User: An exposed methionine sits beside a run of acidic residues on a helix of YozA, from Chloroflexota. How does this antibody Fv meet that site?

Target: MMVKEEVNPNLSFEDAERMATTFKGLADPTRLKILAVLLQGDACVSELAERVQISQSAVSHQLRLLRHLRFVSARREGQQIIYHIDDEHIEDLFMQAYAHGKHMESVAEER

Starting design: VH: EVQLQESGPSLVKPSQTLSLTCSVTGDVSRYSDWSWIRKFPGNKLEYMGYIDSDGDAVYHPSLKSRISITRDTSKNQHYLQLSSVTTEDTATYYCANRYLSYWGEGTLVTVSA VL: DIVLTQSPATLSVTPGDSVSLSCRASQSVSIFLHWYQQKSHESPRLLIKYATILVSGIPSRFSGSGSGTDFTLSINSVETEDFGMYFCQQSYTSHWTFGGGTKLEIK

The two are predicted to dock like this:
Amino acid sequence: MMVKEEVNPNLSFEDAERMATTFKGLADPTRLKILAVLLQGDACVSELAERVQISQSAVSHQLRLLRHLRFVSARREGQQIIYHIDDEHIEDLFMQAYAHGKHMESVAEER
Amino acid sequence: EVQLQESGPSLVKPSQTLSLTCSVTGDVSRYSDWSWIRKFPGNKLEYMGYIDSDGDAVYHPSLKSRISITRDTSKNQHYLQLSSVTTEDTATYYCANRYLSYWGEGTLVTVSA
Amino acid sequence: DIVLTQSPATLSVTPGDSVSLSCRASQSVSIFLHWYQQKSHESPRLLIKYATILVSGIPSRFSGSGSGTDFTLSINSVETEDFGMYFCQQSYTSHWTFGGGTKLEIK
Repeated sequence: MMVKEEVNPNLSFEDAERMATTFKGLADPTRLKILAVLLQGDACVSELAERVQISQSAVSHQLRLLRHLRFVSARREGQQIIYHIDDEHIEDLFMQAYAHGKHMESVAEER
Repeated sequence: EVQLQESGPSLVKPSQTLSLTCSVTGDVSRYSDWSWIRKFPGNKLEYMGYIDSDGDAVYHPSLKSRISITRDTSKNQHYLQLSSVTTEDTATYYCANRYLSYWGEGTLVTVSA
Repeated sequence: DIVLTQSPATLSVTPGDSVSLSCRASQSVSIFLHWYQQKSHESPRLLIKYATILVSGIPSRFSGSGSGTDFTLSINSVETEDFGMYFCQQSYTSHWTFGGGTKLEIK
């Protein structure tokens, strides 16, 4: 098995489309808030609704999209459905964006 | 959750190749990238590298001439080979997921003449 | 490589004490610093990820703080099961590195 270099500098259109879909999936404040809660621990719909401050139906809607994108998955624990981040690459990408955002906030407030 | 278990010889002679297997069970579909780490006598940890879902590996530069990480997805196993070992490669070897939230039990490999 | 310097090398405490363990990076690692516990004859266990995020299932007496180059792991009211080694690890560069560890031992 050959060792691959980092990012291929000749990004294919198909790879670019997949990356764009990933970024579009993350480009929503409500979905980011849901991911932020899941980053700290698995959660059910009612817990997410409480923590994100939206209705349970709105959370369920967003979770369906996040599951379709394979950002989250669900498991059954007794009578509850528990959601978790399914892709540790998404976790890392979220944390990179978060770190960038905090940097920009600090720069703006130092004046 | 996943469980990881290292296996392989515990004693290797200098100049030989150290070969280890990591077997993964549990919710294997949640994790796609796998790491190898070693702990030397004296509690020094070294990240050796990882292998991604495409079978492409990334290695610590100090090891890249001697290390090979491969995988067999159908067996839920990944493998470490470290060639031309010396006594300085004596360590406990761990496998883990890429971001190190799950670790195997570790296996002590002694390199001795 | 980014060098992570942990201090003190050994910390002797009585159960119930509150302690802080230091990890200093040779250059900024932003928030990409993680903490592990390793007890005798056990594998490392992730405690804190991304400097401040407590891993699910880890007791709330553990907390992390810092960013950039200076990081702290705090244990509020040490319990007997907390004794062991503690390591920091950075994931900021492609060459992940660990600190040399702090041994937390009973006084």

Model: VL surrounds that methionine, Met95, while VH reaches the target's Glu88, His89, His84 and Lys4. Numbering is sequential along each chain. All structures and binding outcomes here are predictions, with no measurements behind them.

User: What do VH G55D and VL F32Y do?

Model: Gly55 has no stable contact; Phe32 lies against the target's Met95, Gln96 and Ala99. This candidate is predicted to diminish binding sharply. No reliable pose emerges to show which replacement is responsible.

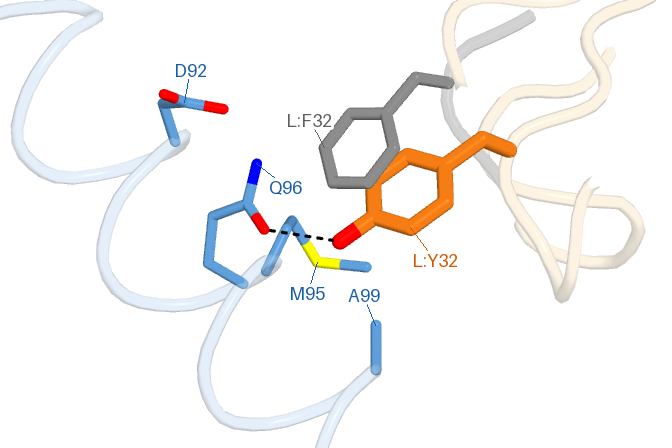
VL F32Y, old side chain gray and new orange, with target Asp92, Met95, Gln96 and Ala99 in blue. Dashes in these pictures mark polar contacts in a single prediction; the discussion ignores those that don't recur across predictions.

User: And VH D56Q with VH Y99I?

Model: Asp56 forms a salt bridge with target Lys4; Tyr99 rests on target Glu88 and Asp92. The pair is predicted to diminish binding. In a shifted pose, Gln56 meets target Glu5 and Ile99 only grazes the helix. The lost bridge and packing may outweigh polar contacts gained elsewhere.

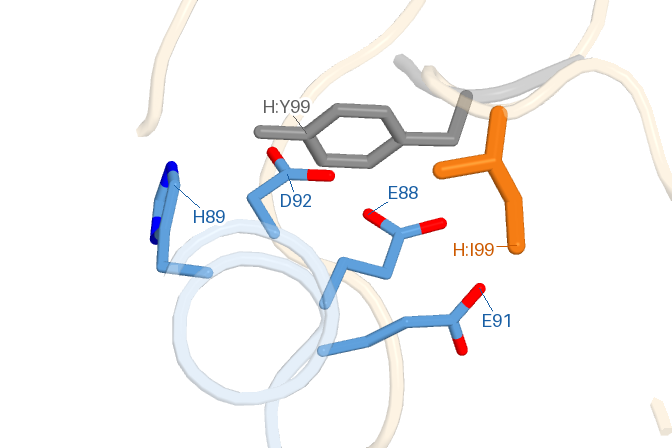
VH Y99I with target Glu88, His89, Glu91 and Asp92.

User: What about VH D33E with VH Y99L?

Model: Asp33 hydrogen-bonds to target His89, beside Tyr99's contacts with Glu88 and Asp92. This candidate is predicted to boost binding and becomes the working design. Glu33 keeps the His89 bond, while Leu99 packs against target Glu88 and Glu91 and bonds to Glu88 through its backbone.

The pose shifts: VH Arg30 pairs with target Asp42, VH Arg98 leaves His89 for Asp92, and VL Tyr50 bonds to Glu91. The previous candidate gains those contacts too, so leucine's fit, glutamate's reach or keeping VH Asp56 may make the difference.

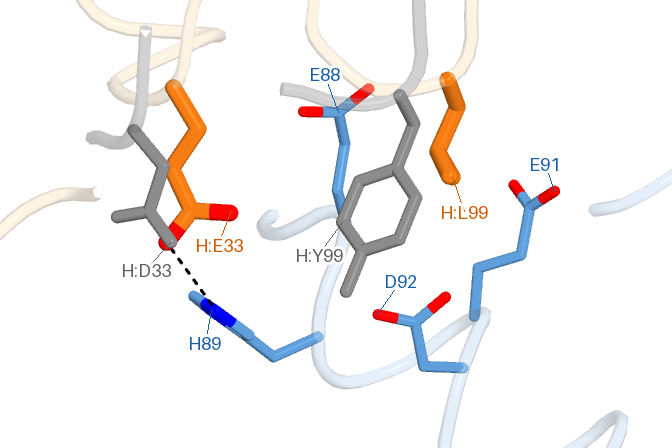
VH Y99L and D33E with target Glu88, His89, Glu91 and Asp92.

User: How do VH Y31T and VL I31R fare?

Model: Tyr31 touches target Glu88, and Ile31 touches target Tyr98 and Ala99. Predicted binding diminishes steeply, with no dependable pose. Losing a ring or putting charge on a nonpolar patch could each be costly.

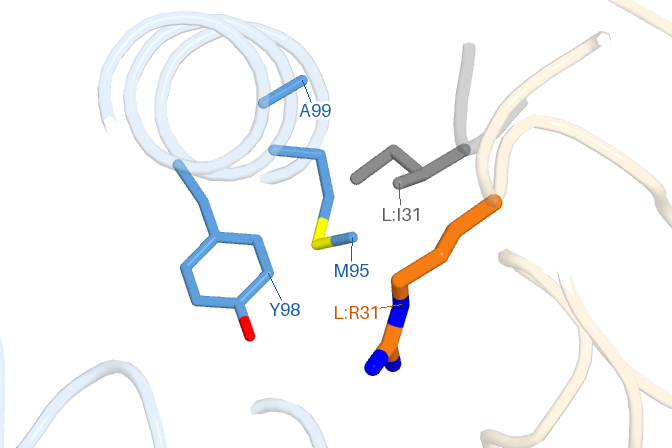
VL I31R with target Met95, Tyr98 and Ala99.

User: Suppose VH N97R comes with VL F32Y and S56Q?

Model: Asn97 hydrogen-bonds to target Glu88, Phe32 covers the Met95 patch, and Ser56 shares a backbone hydrogen bond with target Gln40. The trio is predicted to diminish binding greatly, leaving the pose uncertain. F32Y's recurrence suggests its hydroxyl fits poorly, though it is not isolated.

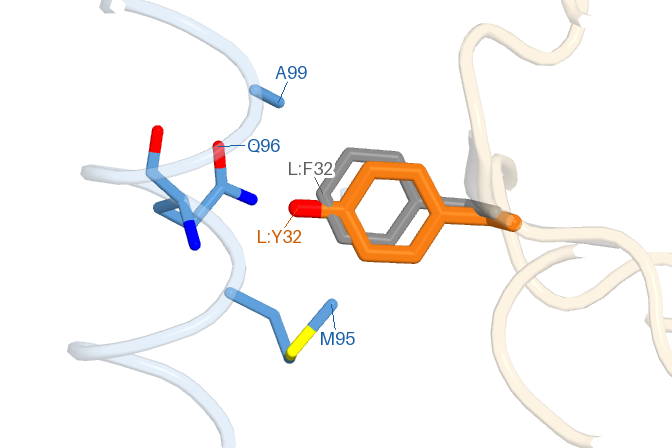
VL F32Y with target Met95, Gln96 and Ala99.

User: What of VH A57I and L99A with VL F32M?

Model: Ala57 has no lasting contact, Leu99 meets target Glu88 and Glu91, and Phe32 spans target Met95, Gln96 and Ala99. These replacements are predicted to diminish binding sharply. Ile57 adds no contact, VH Ala99 loses Glu91, and Met32 retains only Gln96. Thinner packing along the helix is the likely cause.

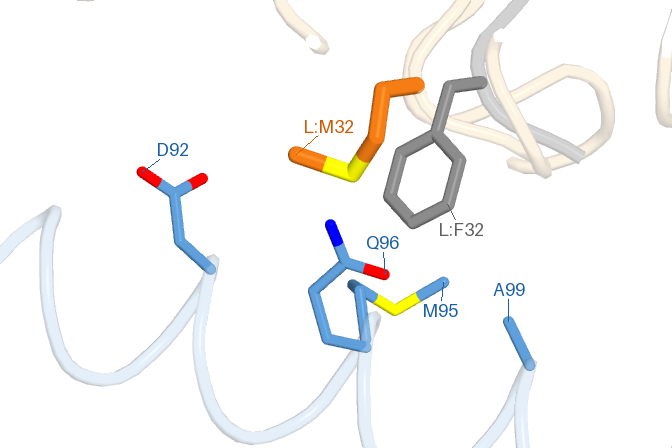
VL F32M with target Asp92, Met95, Gln96 and Ala99.

User: And VL Y50F with VL S56K?

Model: Tyr50 lies against target Glu91 and Met95, hydrogen-bonding to Glu91; Ser56 bonds to target Gln40's backbone. Modelled binding diminishes greatly, without a trustworthy pose. Phenylalanine lacks the bonding hydroxyl, which may matter, but the lysine could also contribute.

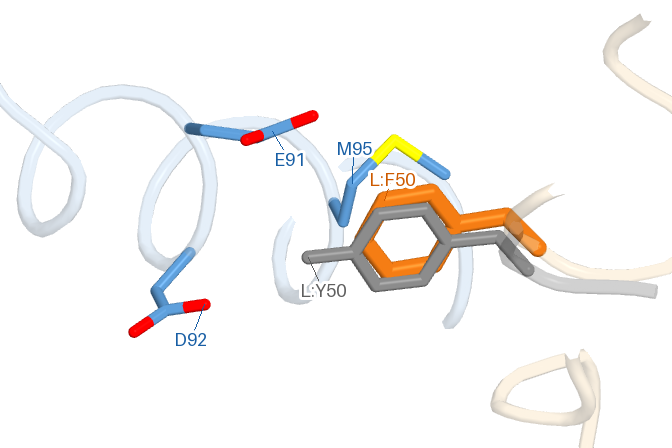
VL Y50F with target Glu91, Asp92 and Met95.

User: What happens with VH Y31H and R98Q?

Model: Tyr31 rests on target Glu88, and Arg98 forms a salt bridge with target Asp92. The candidate is predicted to diminish binding severely. Its pose is unresolved, but removing a positive charge beside this acidic helix plausibly hurts.

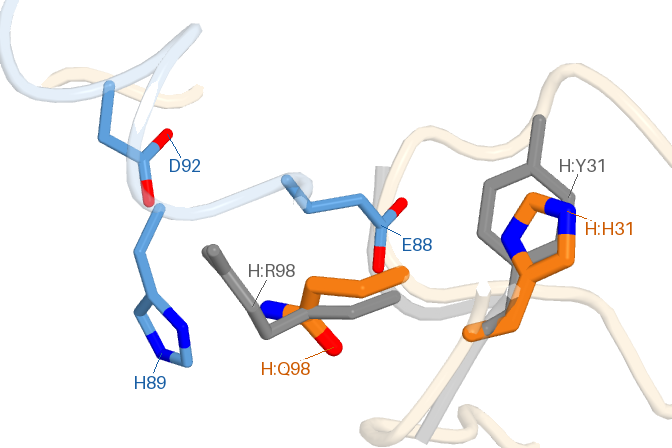
VH R98Q and Y31H, overlaid on the earlier design's pose, with target Glu88, His89 and Asp92.

User: How about VH R30K and S53G?

Model: Arg30 pairs with target Asp42 and hydrogen-bonds to His84; Ser53 brushes target His89. Together the replacements are predicted to diminish binding. Lys30 keeps the salt bridge and His84 packing but loses the hydrogen bond, and Gly53 has no stable contact. Arginine's branched head may serve two partners better.

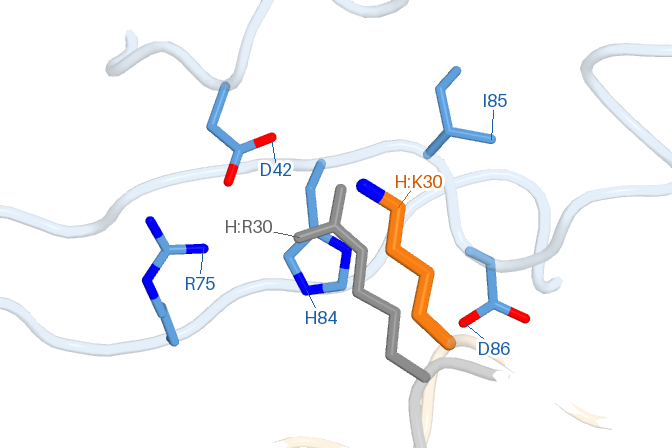
VH R30K with target Asp42, Arg75 and His84.

User: And VL V55I with VL T93N?

Model: Val55 grazes target Gln40, while Thr93 has no regular partner. This pair is predicted to boost binding and joins the working design. Ile55 brushes target Leu39 and Gln40, and Asn93 brushes target Met1 and Met2. Such light contacts explain little, though new packing elsewhere, against target Lys4, Leu39 and Glu88, may help.

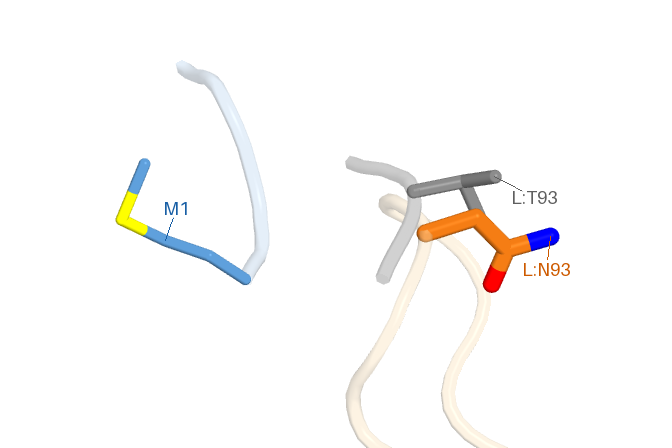
VL T93N with target Met1.

User: What do VH R98K and VL L54W do?

Model: Arg98 lies against target Glu88 and pairs with Asp92; Leu54's backbone bonds to target Gln40. The replacements are predicted to diminish binding. Both new residues merely skim those partners, suggesting that positive charge alone is insufficient at VH 98.

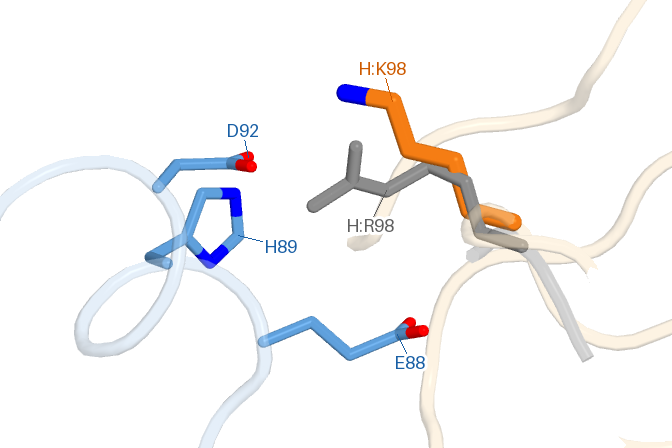
VH R98K with target Glu88, His89 and Asp92.

User: And VH R98H with VL S91R?

Model: Arg98 has those same partners, and Ser91 shares a backbone bond with target Met1. Here predicted binding diminishes sharply. His98 scarcely reaches target Glu88 and Arg91 holds no stable contact, so two anchors probably go at once.

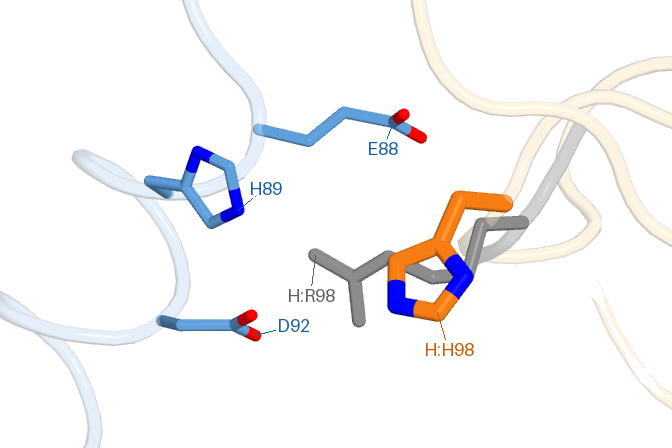
VH R98H with target Glu88, His89 and Asp92.

User: What about VH D52F and VL L54T?

Model: Asp52 forms a salt bridge with target Lys4, and Leu54 bonds to target Gln40. Binding is predicted to stay about level, so the working design stands. Phe52 packs against Lys4 and Thr54 bonds to Gln40. VH Asp56 takes up a Lys4 bridge, perhaps compensating.

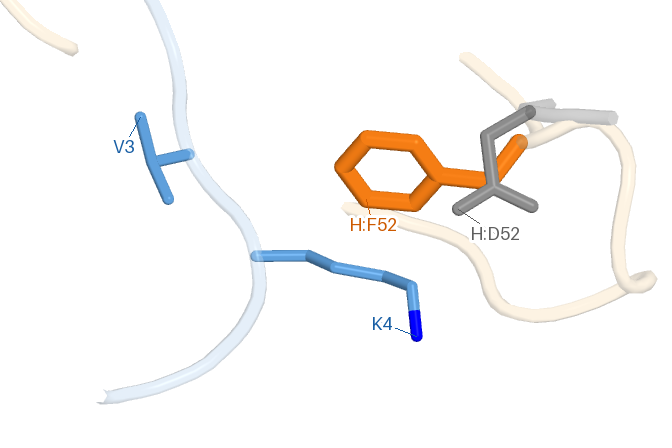
VH D52F with target Val3 and Lys4.

User: How do VH R30N and V58F compare?

Model: Arg30 engages target Asp42 and His84; Val58 touches target Met2 and Lys4. The candidate is predicted to diminish binding. Phe58 keeps both contacts, while Asn30 bonds to target Ser73 and His84 but loses the Asp42 bridge, a likely cost.

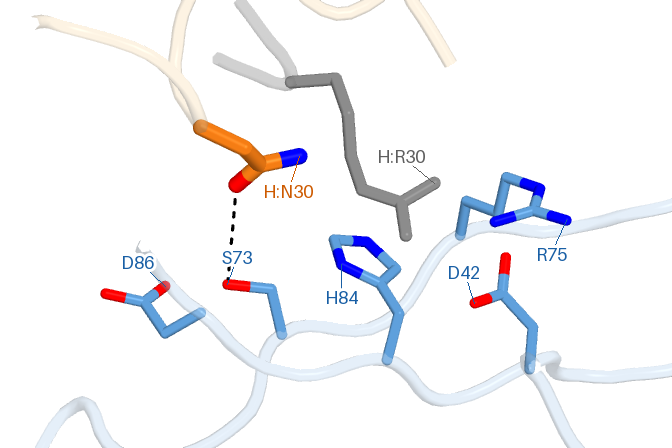
VH R30N with target Asp42, Ser73 and His84.

User: What of VH Y50Q with VL Y50W?

Model: VH Tyr50 rests on target Met2 and Lys4; VL Tyr50 engages target Glu91 and Met95. The pair is predicted to diminish binding greatly, with no credible pose. Lost VH packing or tryptophan's bulk and missing hydroxyl could be responsible.

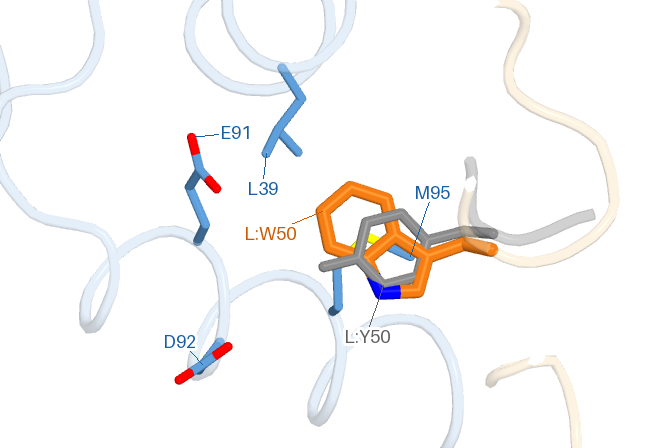
VL Y50W with target Leu39, Glu91, Asp92 and Met95.

User: And VH D27M and S32K with VL L54S?

Model: Asp27 grazes target Arg75, Ser32 has no settled contact, and Leu54's backbone bonds to target Gln40. The combination is predicted to boost binding and enters the working design. Met27 packs against Arg75, Lys32 finds no partner, and Ser54 only brushes Gln40. VH Arg30 gains a bond to target Ile85's backbone. A closer fit on the strands carrying Arg75 and Ile85 may explain it, though no replacement is isolated.

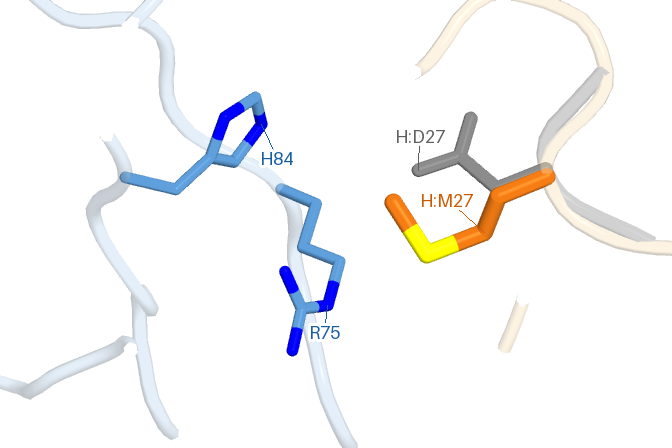
VH D27M with target Arg75 and His84.

User: Which design is best overall?

Model: It carries VH D27M, S32K, D33E and Y99L with VL L54S, V55I and T93N, together predicted to boost binding greatly over the start.

Final design: VH: EVQLQESGPSLVKPSQTLSLTCSVTGMVSRYKEWSWIRKFPGNKLEYMGYIDSDGDAVYHPSLKSRISITRDTSKNQHYLQLSSVTTEDTATYYCANRLLSYWGEGTLVTVSA VL: DIVLTQSPATLSVTPGDSVSLSCRASQSVSIFLHWYQQKSHESPRLLIKYATISISGIPSRFSGSGSGTDFTLSINSVETEDFGMYFCQQSYNSHWTFGGGTKLEIK

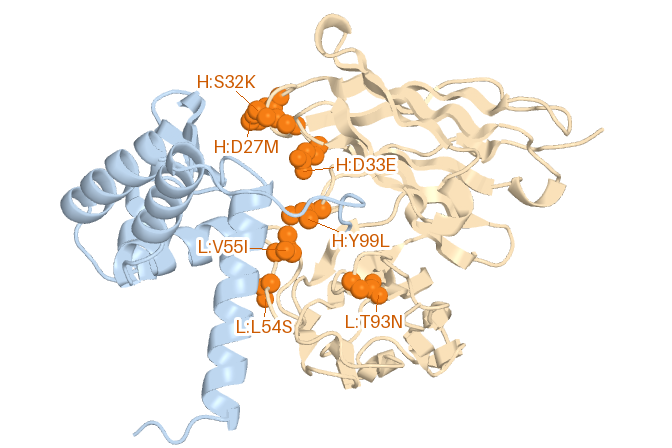
The final complex, target pale blue and binder pale orange, with changed side chains as orange spheres.

User: What does this target want from a binder?

Model: The predictions favor nonpolar cover around target Met95 and Ala99 from VL Ile31, Phe32 and Ile53, with VL Tyr50 bonding to target Glu91. On the helix's acidic stretch, they favor VH Leu99 for packing and VH Arg98 for the bridge to target Asp92. VH Arg30 suits target Asp42 and His84, and an acidic VH residue at 52 or 56 suits target Lys4. The predictions argue against replacing either arginine, shrinking VH Leu99 or altering VL Phe32 and Tyr50, though each warning rests on combined replacements.